Interviewer: How does an antibody grip a surface where exposed strand backbone and greasy side chains lie among charged loops? That is the problem posed by this site on an aminoglycoside phosphotransferase domain-containing protein from Bacteroidales.

The target is: MNYPSISDYIEALRDAEDSLSELKDLRLVYDDQGHPIMSSGNFAVVFKMQTPTGEYHALKCFLRDQEERSERYRMIAEELQYVQSTYLVKFRYLESELFVDVPNTGGEEYPVLLMDWVDGIPLDQYLKTIINKS

The starting antibody Fv is: VH: QVQLKESGPGLVAPSQSLSITCTVSGFSLTSYAINWVRQPPEKGLEWLGMIAADDKTNYNSALKSRLSITKDNSKSQVFLKMNSLQTDDTARYYCAMYSLLEPKAYWGQGTLVTVSA VL: NIMMTQSPSSLAVSAGEKVTMSCKSSQSLNRNKNNIYYLAWYQQKPGQSPKLLIYWASNRASGVPDRFTGSGSGTDFTLTINSVQTEDLAVYYCHQYYSGSTFGGGTKLEIK

In silico complex, binder last:
Amino acid sequence: MNYPSISDYIEALRDAEDSLSELKDLRLVYDDQGHPIMSSGNFAVVFKMQTPTGEYHALKCFLRDQEERSERYRMIAEELQYVQSTYLVKFRYLESELFVDVPNTGGEEYPVLLMDWVDGIPLDQYLKTIINKS
Amino acid sequence: QVQLKESGPGLVAPSQSLSITCTVSGFSLTSYAINWVRQPPEKGLEWLGMIAADDKTNYNSALKSRLSITKDNSKSQVFLKMNSLQTDDTARYYCAMYSLLEPKAYWGQGTLVTVSA
Amino acid sequence: NIMMTQSPSSLAVSAGEKVTMSCKSSQSLNRNKNNIYYLAWYQQKPGQSPKLLIYWASNRASGVPDRFTGSGSGTDFTLTINSVQTEDLAVYYCHQYYSGSTFGGGTKLEIK
């Protein structure tokens, strides 16, 4: 499966009401220069998103396929049920949520991870901290 | 765990002002909106207004001239002020938030305010 | 302001029966072409805070049993309880969140 580039994801999310399935009312948040507020690494890009009612969320989109990603997030979600934490206790992994028209391959639906918008610490690092303490 | 708790005066005289504090935990007011809703005894729910993550407010148009919602993000507190109280303002006052992450709505248990001479 | 009208104001049924209740808005609750309707249903049991059952007219909130089904579009919405349980005794409110927020007057469900 060819995964989208960052620019492919931005283009899809500019048209979020047509591209998102369950999260159709989320919209990209832009900086003062008109660029999407985002953070990227080798495996994923995270966008700041806003609801119509003024909440902020992070939408994590994946830049490459990884084996058993869905199962790993399911296991993390189960373990979080038993953890006492003051912040970021939940996320939603959505398997076929974001339609992206990737050039020369046609369109496909890609998974996303919905989280709280949290500055300063990646979710993966935070989740590892919570899991290791339990 | 997400929690909201309302704290108010209980009894208020007519024509006076109401102040209620919503203290929250388990989420940040910099990312979540807070709604205020009241319920008179034996009656339905009435939305009062809200304050968004970016401090924008929206109020029930019928009550807007009497309402003010503010917050202190660092204290995790949201404040409802209502002026010129009358006996028909007697109600249980709730604060609430919505989490898209479950999804689920979270409500406080509410605080009863009685407006009586 | 968007007005919300619920009917009936009350009803009583036996456990296991199917219940439907209606909610009508004074204007359409769809903001865009994606067919999302900004309509929720809340359940309030005696002495409790309201509990979200349905959002976007037809989506169940977390932990809501699948006997609760929301449907409808435009201005006409329905909550259905497919096999009523004794613990379903409550007042049910529809709620628009398209522009500001408005609750309906409620439908009281009693179990015989």

Designer: Every structure and binding effect here is a computed prediction, with no laboratory measurement behind it. Numbering runs sequentially along each chain, not by an antibody scheme.

At the start, heavy-chain Ser31 and Ala53 make backbone hydrogen bonds with the target's Tyr56 and Gly54. Heavy-chain Leu100 and Leu101, in CDR-H3, lie against the target's His57 and Leu114, while the light chain reaches its Glu17, Lys24 and Asp25. This design is the initial running best.

Interviewer: How do heavy-chain Ala52Tyr and Tyr98Phe alter the way it recognises the target?

Designer: Predicted recognition worsens. Ala52, in CDR-H2, only grazes the target's Thr53 and Gly54, and Tyr98 grazes its Glu55. The candidate has no reliable pose, so crowding by the new ring at 52 is only a guess, and the lost hydroxyl at 98 could also matter.

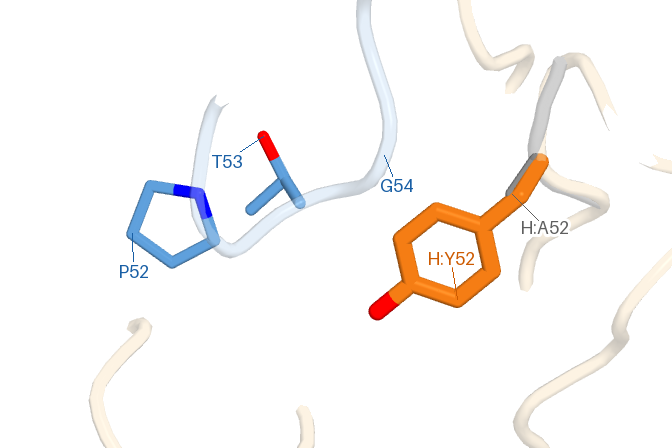
Heavy-chain Ala52Tyr is overlaid on the earlier pose near target Pro52, Thr53 and Gly54, with the old side chain gray, the new one orange and target residues blue. In every panel, a dashed line is a polar contact in that particular model; some don't hold up in repeat predictions, and the text doesn't count them.

Interviewer: How do heavy-chain Leu101Ser and light-chain Asn32Asp change affinity?

Designer: They probably lower it. Leu101 nestles against the target's His57, Lys90, Leu114 and Met115, a surface that small, polar serine would cover poorly. Aspartate in CDR-L1 would put negative charge near the target's Glu17. Either could hurt, and no dependable pose emerges.

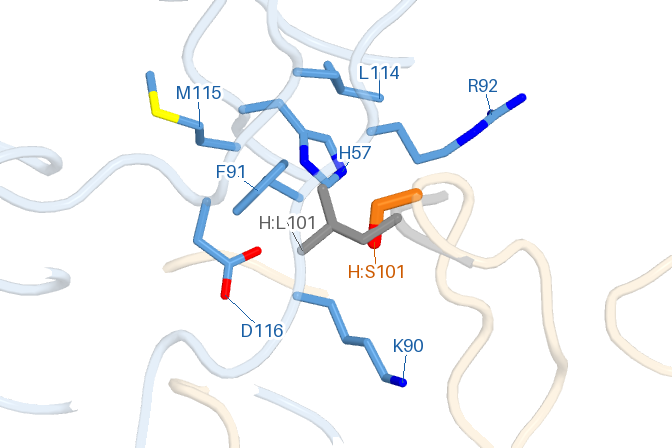
Heavy-chain Leu101Ser is overlaid on the earlier pose near target His57, Lys90, Leu114 and Met115.

Interviewer: Weaker or stronger with heavy-chain Leu100Arg and Ala105Val?

Designer: Much stronger, by prediction, and this becomes the running best. Leu100 lies against the target's Leu23, Leu26, His57 and Leu114. Arginine instead forms a salt bridge with the target's Asp25, hydrogen-bonds to its Glu22 backbone and touches Thr51 and His57, despite the like charge of target Arg92 nearby. The backbone hydrogen bond to Arg92 passes to heavy-chain Leu101. Position 105 has no steady contact either way, so arginine is the likelier cause, though the pair is never separated.

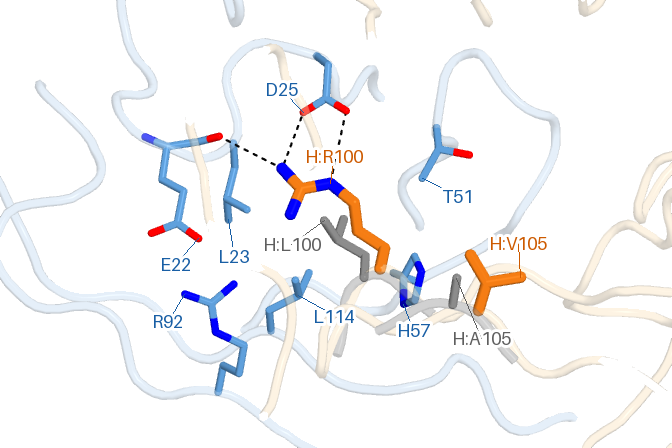
Heavy-chain Leu100Arg and Ala105Val are shown with target Glu22, Asp25, Thr51, His57 and Arg92.

Interviewer: Is heavy-chain Glu102Trp an upgrade?

Designer: No, a large predicted downgrade. Glu102 rests on the target's Lys90 and forms a salt bridge with it. Tryptophan removes the charge and adds a bulky ring, and either change might explain why no convincing pose remains.

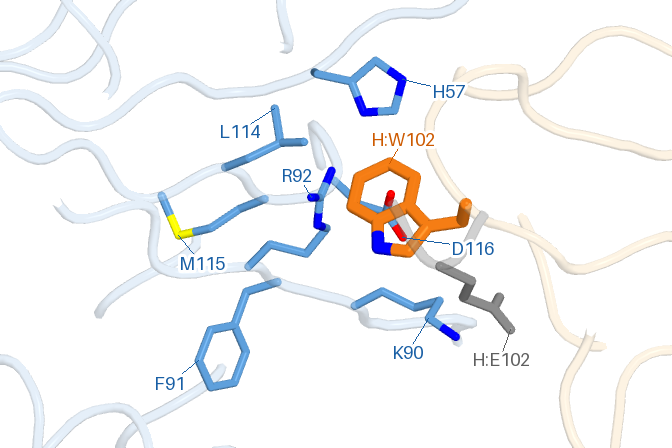
Heavy-chain Glu102Trp is shown with target Lys90, Phe91 and Arg92.

Interviewer: In deciding what to keep, should we expect heavy-chain Thr30Ile with light-chain Asn35Gly to bind worse than the running best?

Designer: No, it should bind better, and both mutations carry forward. Position 30 just brushes the target's Tyr56 and Asp119 before and after, and position 35 has no steady contact. Elsewhere, heavy-chain Ala33 gains contact with target Gly54, heavy-chain Asp54 hydrogen-bonds to target Gln50, and light-chain Tyr97 meets target Thr53. Heavy-chain Tyr32 leaves target His57, and the backbone bond to Arg92 goes. The loops may settle differently, but neither mutation can be credited alone.

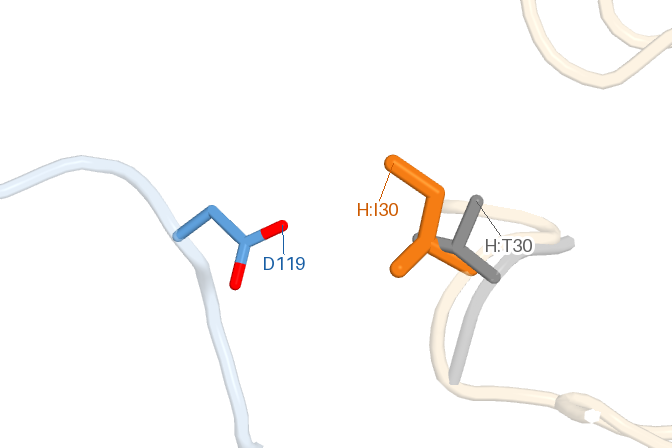
Heavy-chain Thr30Ile is shown beside target Asp119.

Interviewer: What do heavy-chain Gly26Gln and light-chain Ile36Pro do to recognition?

Designer: It worsens sharply in the prediction. Gly26, in CDR-H1, has a backbone hydrogen bond with the target's Leu88, whereas glutamine merely skims Thr86 and Leu88. Heavy-chain Val2 loses Leu88 too, and the new Gly54 and Gln50 contacts go. Glycine may permit a backbone shape that glutamine resists. Proline keeps Ile36's contact with target Lys24 and adds Glu17, but could still distort its loop.

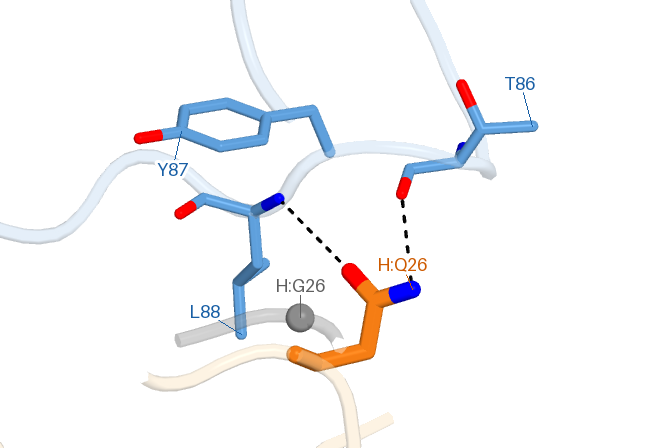
Heavy-chain Gly26Gln is shown with target Thr86, Tyr87 and Leu88.

Interviewer: How does affinity respond to heavy-chain Ala53Leu and Asp54Asn?

Designer: It probably falls a long way. Ala53 bonds backbone to backbone with the target's Gly54 and touches its Tyr56, while heavy-chain Asp54 hydrogen-bonds to target Gln50. Leucine may be too large for so close an approach, and asparagine changes both charge and hydrogen bonding. With no trustworthy pose, both remain suspects.

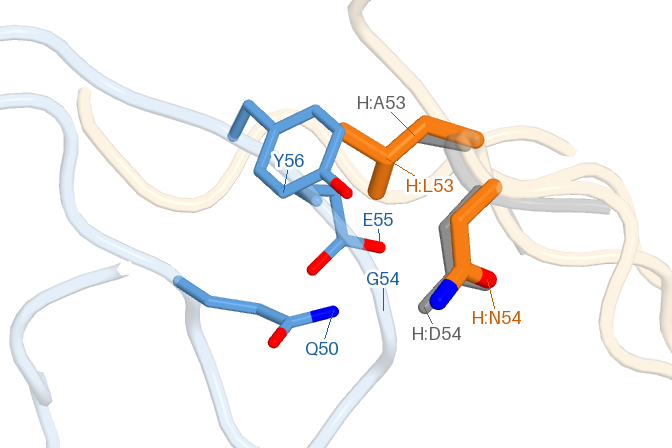
Heavy-chain Ala53Leu and Asp54Asn are overlaid on the earlier pose near target Gln50, Gly54 and Tyr56.

Interviewer: Is the binder weaker or stronger with heavy-chain Arg100Glu?

Designer: Far weaker, as modelled. Arginine pairs with the target's Asp25 and donates a hydrogen bond to its Glu22 backbone. Glutamate can do neither and would presumably repel Asp25, though the pose is unresolved. This single mutation suggests that the acidic loop matters more here than the target's nearby Arg92.

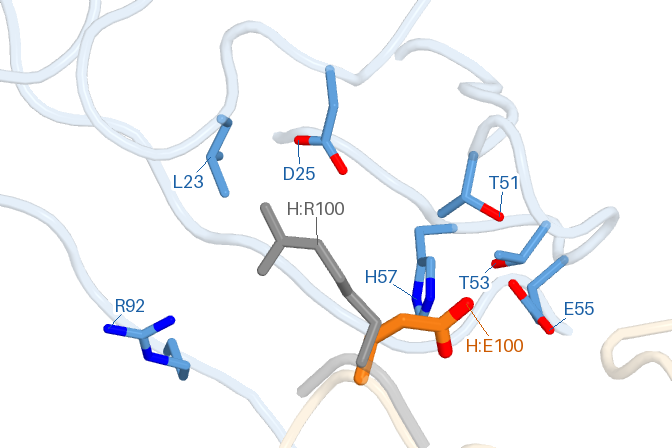
Heavy-chain Arg100Glu is overlaid on the earlier pose near target Asp25, Glu55 and Arg92.

Interviewer: Are heavy-chain Ala52His and light-chain Asn32Arg an upgrade?

Designer: No, a predicted downgrade. Histidine extends alanine's contact with target Gly54 to Thr53. Arginine turns a simple touch on target Glu17 into a salt bridge, but sits near the target's positive Arg27. Meanwhile heavy-chain Tyr32, Ala33 and Asp54 lose their contacts with target Glu55, Gly54 and Gln50, respectively. A ring at 52 may displace its neighbours, which would fit the tyrosine candidate too, though neither ring is tried alone.

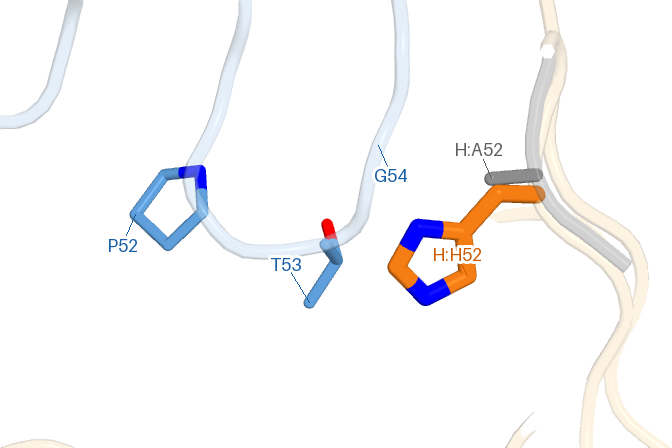
Heavy-chain Ala52His is shown with target Pro52, Thr53 and Gly54.

Interviewer: Should a candidate with heavy-chain Tyr32Lys and Ala33Lys bind worse than the running best?

Designer: Yes, it is expected to bind much worse. Tyr32 lies against the target's Glu55 and Asp116, hydrogen-bonding to the latter, and Ala33 sits on its Gly54. Lysines might seem suited to those acids, yet no stable placement is found. I suspect that charge cannot replace the ring's fit, or that position 33 lacks room.

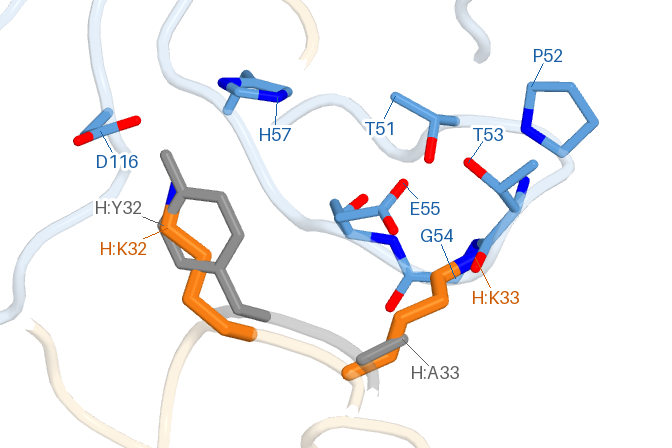
Heavy-chain Tyr32Lys and Ala33Lys are overlaid on the earlier pose near target Gly54, Glu55 and Asp116.

Interviewer: How does recognition change when heavy-chain Tyr32Lys comes with Leu101Ala?

Designer: It deteriorates greatly in the model, leaving no credible pose. Besides losing the tyrosine, this candidate trims a leucine that now touches the target's His57, Lys90 to Arg92 and Leu114 to Asp116. Alanine would probably leave a gap, although the two effects cannot be disentangled.

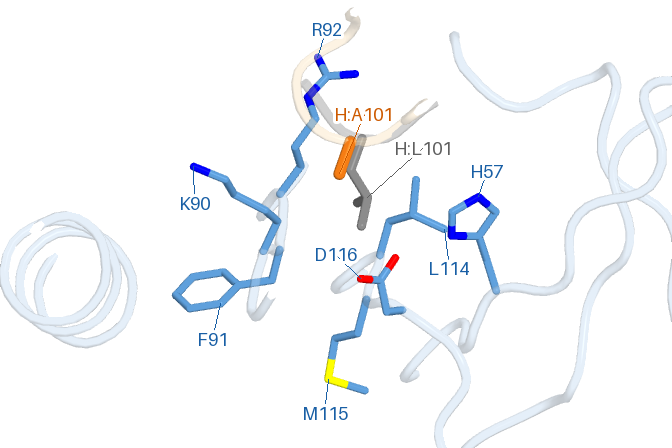
Heavy-chain Leu101Ala is overlaid on the earlier pose near target His57, Phe91, Leu114 and Met115.

Interviewer: What happens to affinity with heavy-chain Arg100Phe and Leu101Trp?

Designer: It probably drops steeply. Phenylalanine cannot keep arginine's bonds to the target's Asp25 and Glu22, and tryptophan may overfill leucine's place beside target His57 and Leu114. The pose is uncertain, so neither explanation is established.

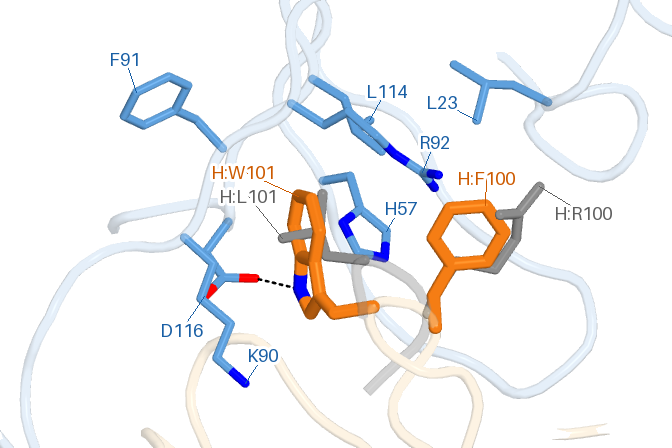
Heavy-chain Leu101Trp and Arg100Phe are shown with target Leu23, His57, Arg92 and Leu114.

Interviewer: Weaker or stronger with heavy-chain Ser31Asn and Ala33Leu?

Designer: Much weaker, the prediction says. Ser31 hydrogen-bonds to the backbones of the target's Tyr56 and Trp117, and Ala33 lies against its Gly54. Both replacements are larger and might hold CDR-H1 away from the strand, but there is no firm pose to confirm that.

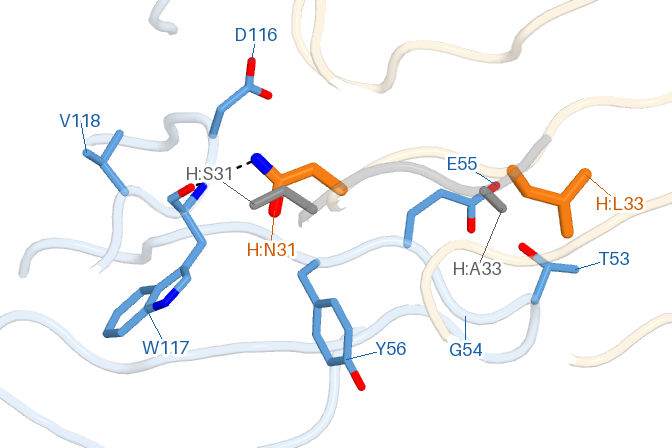
Heavy-chain Ser31Asn and Ala33Leu are shown with target Gly54, Tyr56 and Trp117.

Interviewer: Would heavy-chain Phe27Glu be an upgrade?

Designer: No, a severe computed downgrade. Phe27 has no steady target contact, but glutamate brings like charge near the target's Asp116. Heavy-chain Val2 and Gly26 lose target Leu88, and heavy-chain Leu101 loses Asp116. Gains elsewhere, including a salt bridge from heavy-chain Glu102 to target Lys90, do not compensate. Phenylalanine here commonly supports CDR-H1 from within, so I infer a disturbed loop as well as repulsion.

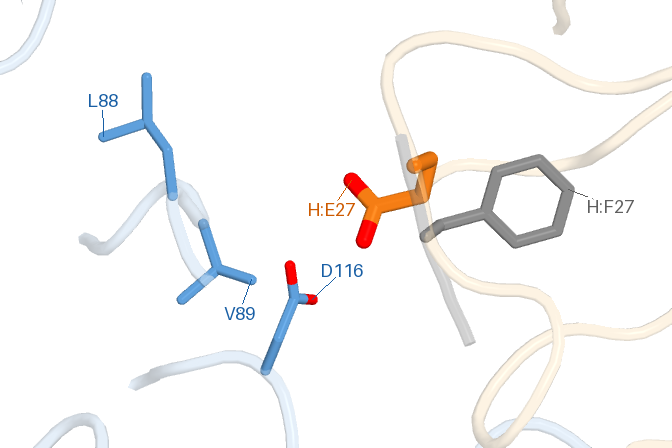
Heavy-chain Phe27Glu is shown with target Leu88, Val89 and Asp116.

Interviewer: Should heavy-chain Ser99Ala bind worse than the running best?

Designer: No, it is predicted to bind better, and it becomes the running best. Both residues, in CDR-H3, scarcely reach the target's Leu88. However, heavy-chain Tyr32 gains packing against target His57 and Leu88 while giving up its packing on Asp116. Heavy-chain Ser31 loses its bond to target Trp117, and heavy-chain Asp54 leaves target Tyr56. Removing the hydroxyl may let the tyrosine settle better, though the contacts do not fully explain the gain.

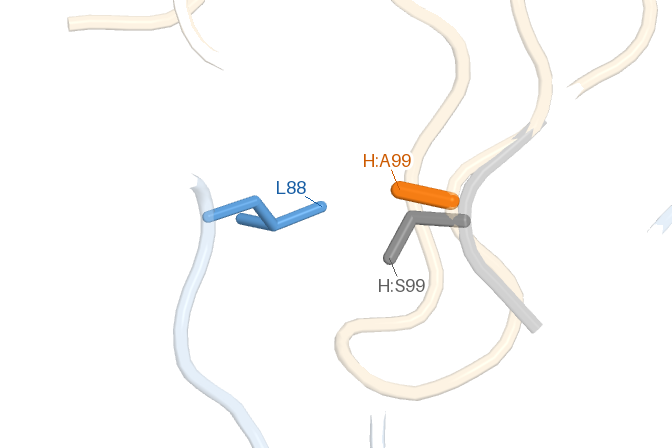
Heavy-chain Ser99Ala is shown beside target Leu88.

Interviewer: How does light-chain Ile36Gln alter recognition?

Designer: Modelled recognition gets far worse. Isoleucine rests on the target's Lys24 and Asp25. Glutamine keeps Lys24 and adds a hydrogen bond to the target's Ser21 backbone, but loses Asp25. Heavy-chain Tyr32 also leaves target His57, and light-chain Tyr97 leaves target Thr53. Isoleucine's branched, nonpolar shape may seat this loop in a way that neither glutamine nor proline reproduces.

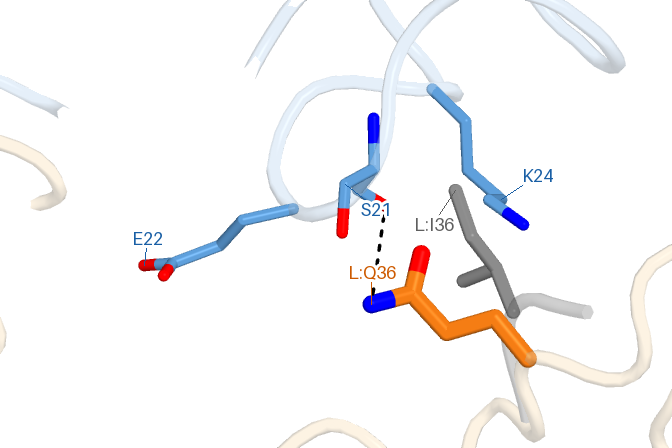
Light-chain Ile36Gln is shown with target Ser21, Glu22 and Lys24, the old binder overlaid on the new pose.

Interviewer: How does heavy-chain Leu101Arg change affinity?

Designer: It probably lowers it greatly, and no clear pose survives. Leucine fits among the target's His57, Lys90, Phe91, Leu114, Met115 and Asp116. Arginine would push a long, charged group into that largely nonpolar contact, close to Lys90. This mutation comes alone, and agrees with the paired serine, alanine and tryptophan candidates in suggesting that both size and hydrophobicity matter.

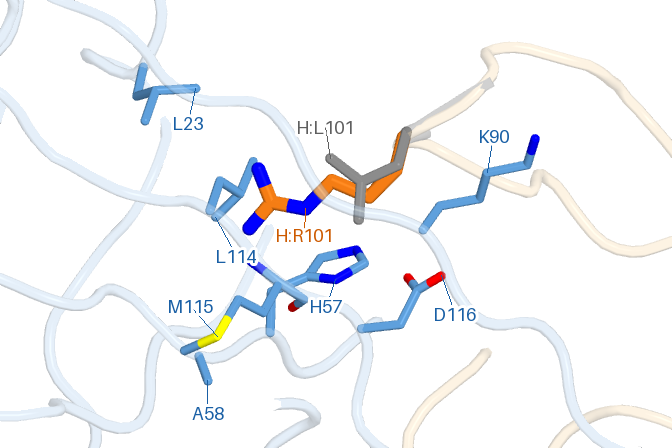
Heavy-chain Leu101Arg is overlaid on the earlier pose near target His57, Lys90, Leu114 and Asp116.

Interviewer: Which design comes out best overall?

Designer: The one carrying heavy-chain Thr30Ile, Ser99Ala, Leu100Arg and Ala105Val with light-chain Asn35Gly. It is predicted to bind far better than the start, with a confidently modelled interface.

Its sequence is: VH: QVQLKESGPGLVAPSQSLSITCTVSGFSLISYAINWVRQPPEKGLEWLGMIAADDKTNYNSALKSRLSITKDNSKSQVFLKMNSLQTDDTARYYCAMYARLEPKVYWGQGTLVTVSA VL: NIMMTQSPSSLAVSAGEKVTMSCKSSQSLNRNKNGIYYLAWYQQKPGQSPKLLIYWASNRASGVPDRFTGSGSGTDFTLTINSVQTEDLAVYYCHQYYSGSTFGGGTKLEIK

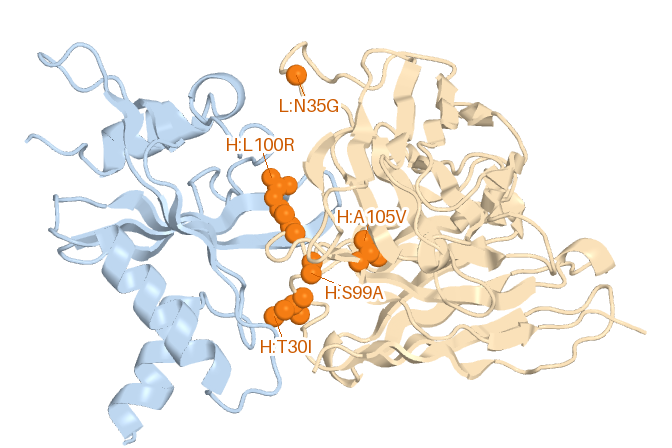
The final complex has the target in pale blue, the binder in pale orange and side chains that differ from the start as orange spheres.

Interviewer: What does this target want from a binder?

Designer: The predictions favor a CDR-H3 with distinct chemistry at neighbouring positions: heavy-chain Arg100 for the target's Asp25, a medium-sized hydrophobic Leu101 for the patch around its His57 and Leu114, and an acidic Glu102 beside its Lys90.

They also favor small residues at heavy-chain 31, 33, 52 and 53, where backbones approach closely around the target's Gly54 and Tyr56, although that evidence comes from paired mutations. Heavy-chain Tyr32 supplies a ring and a hydrogen bond to target Asp116, heavy-chain Gly26 bonds to the backbone of target Leu88, and light-chain Ile36 covers target Lys24 and Asp25. Residues with little direct contact count too, with phenylalanine preferred at heavy-chain 27 and alanine at 99.

They argue against negative charge at heavy-chain 27 or 100, positive charge at 101, and added bulk at 102 or along the target's strand. Nor do they support keeping a mutation merely for a new salt bridge or hydrogen bond when the surrounding fit is lost.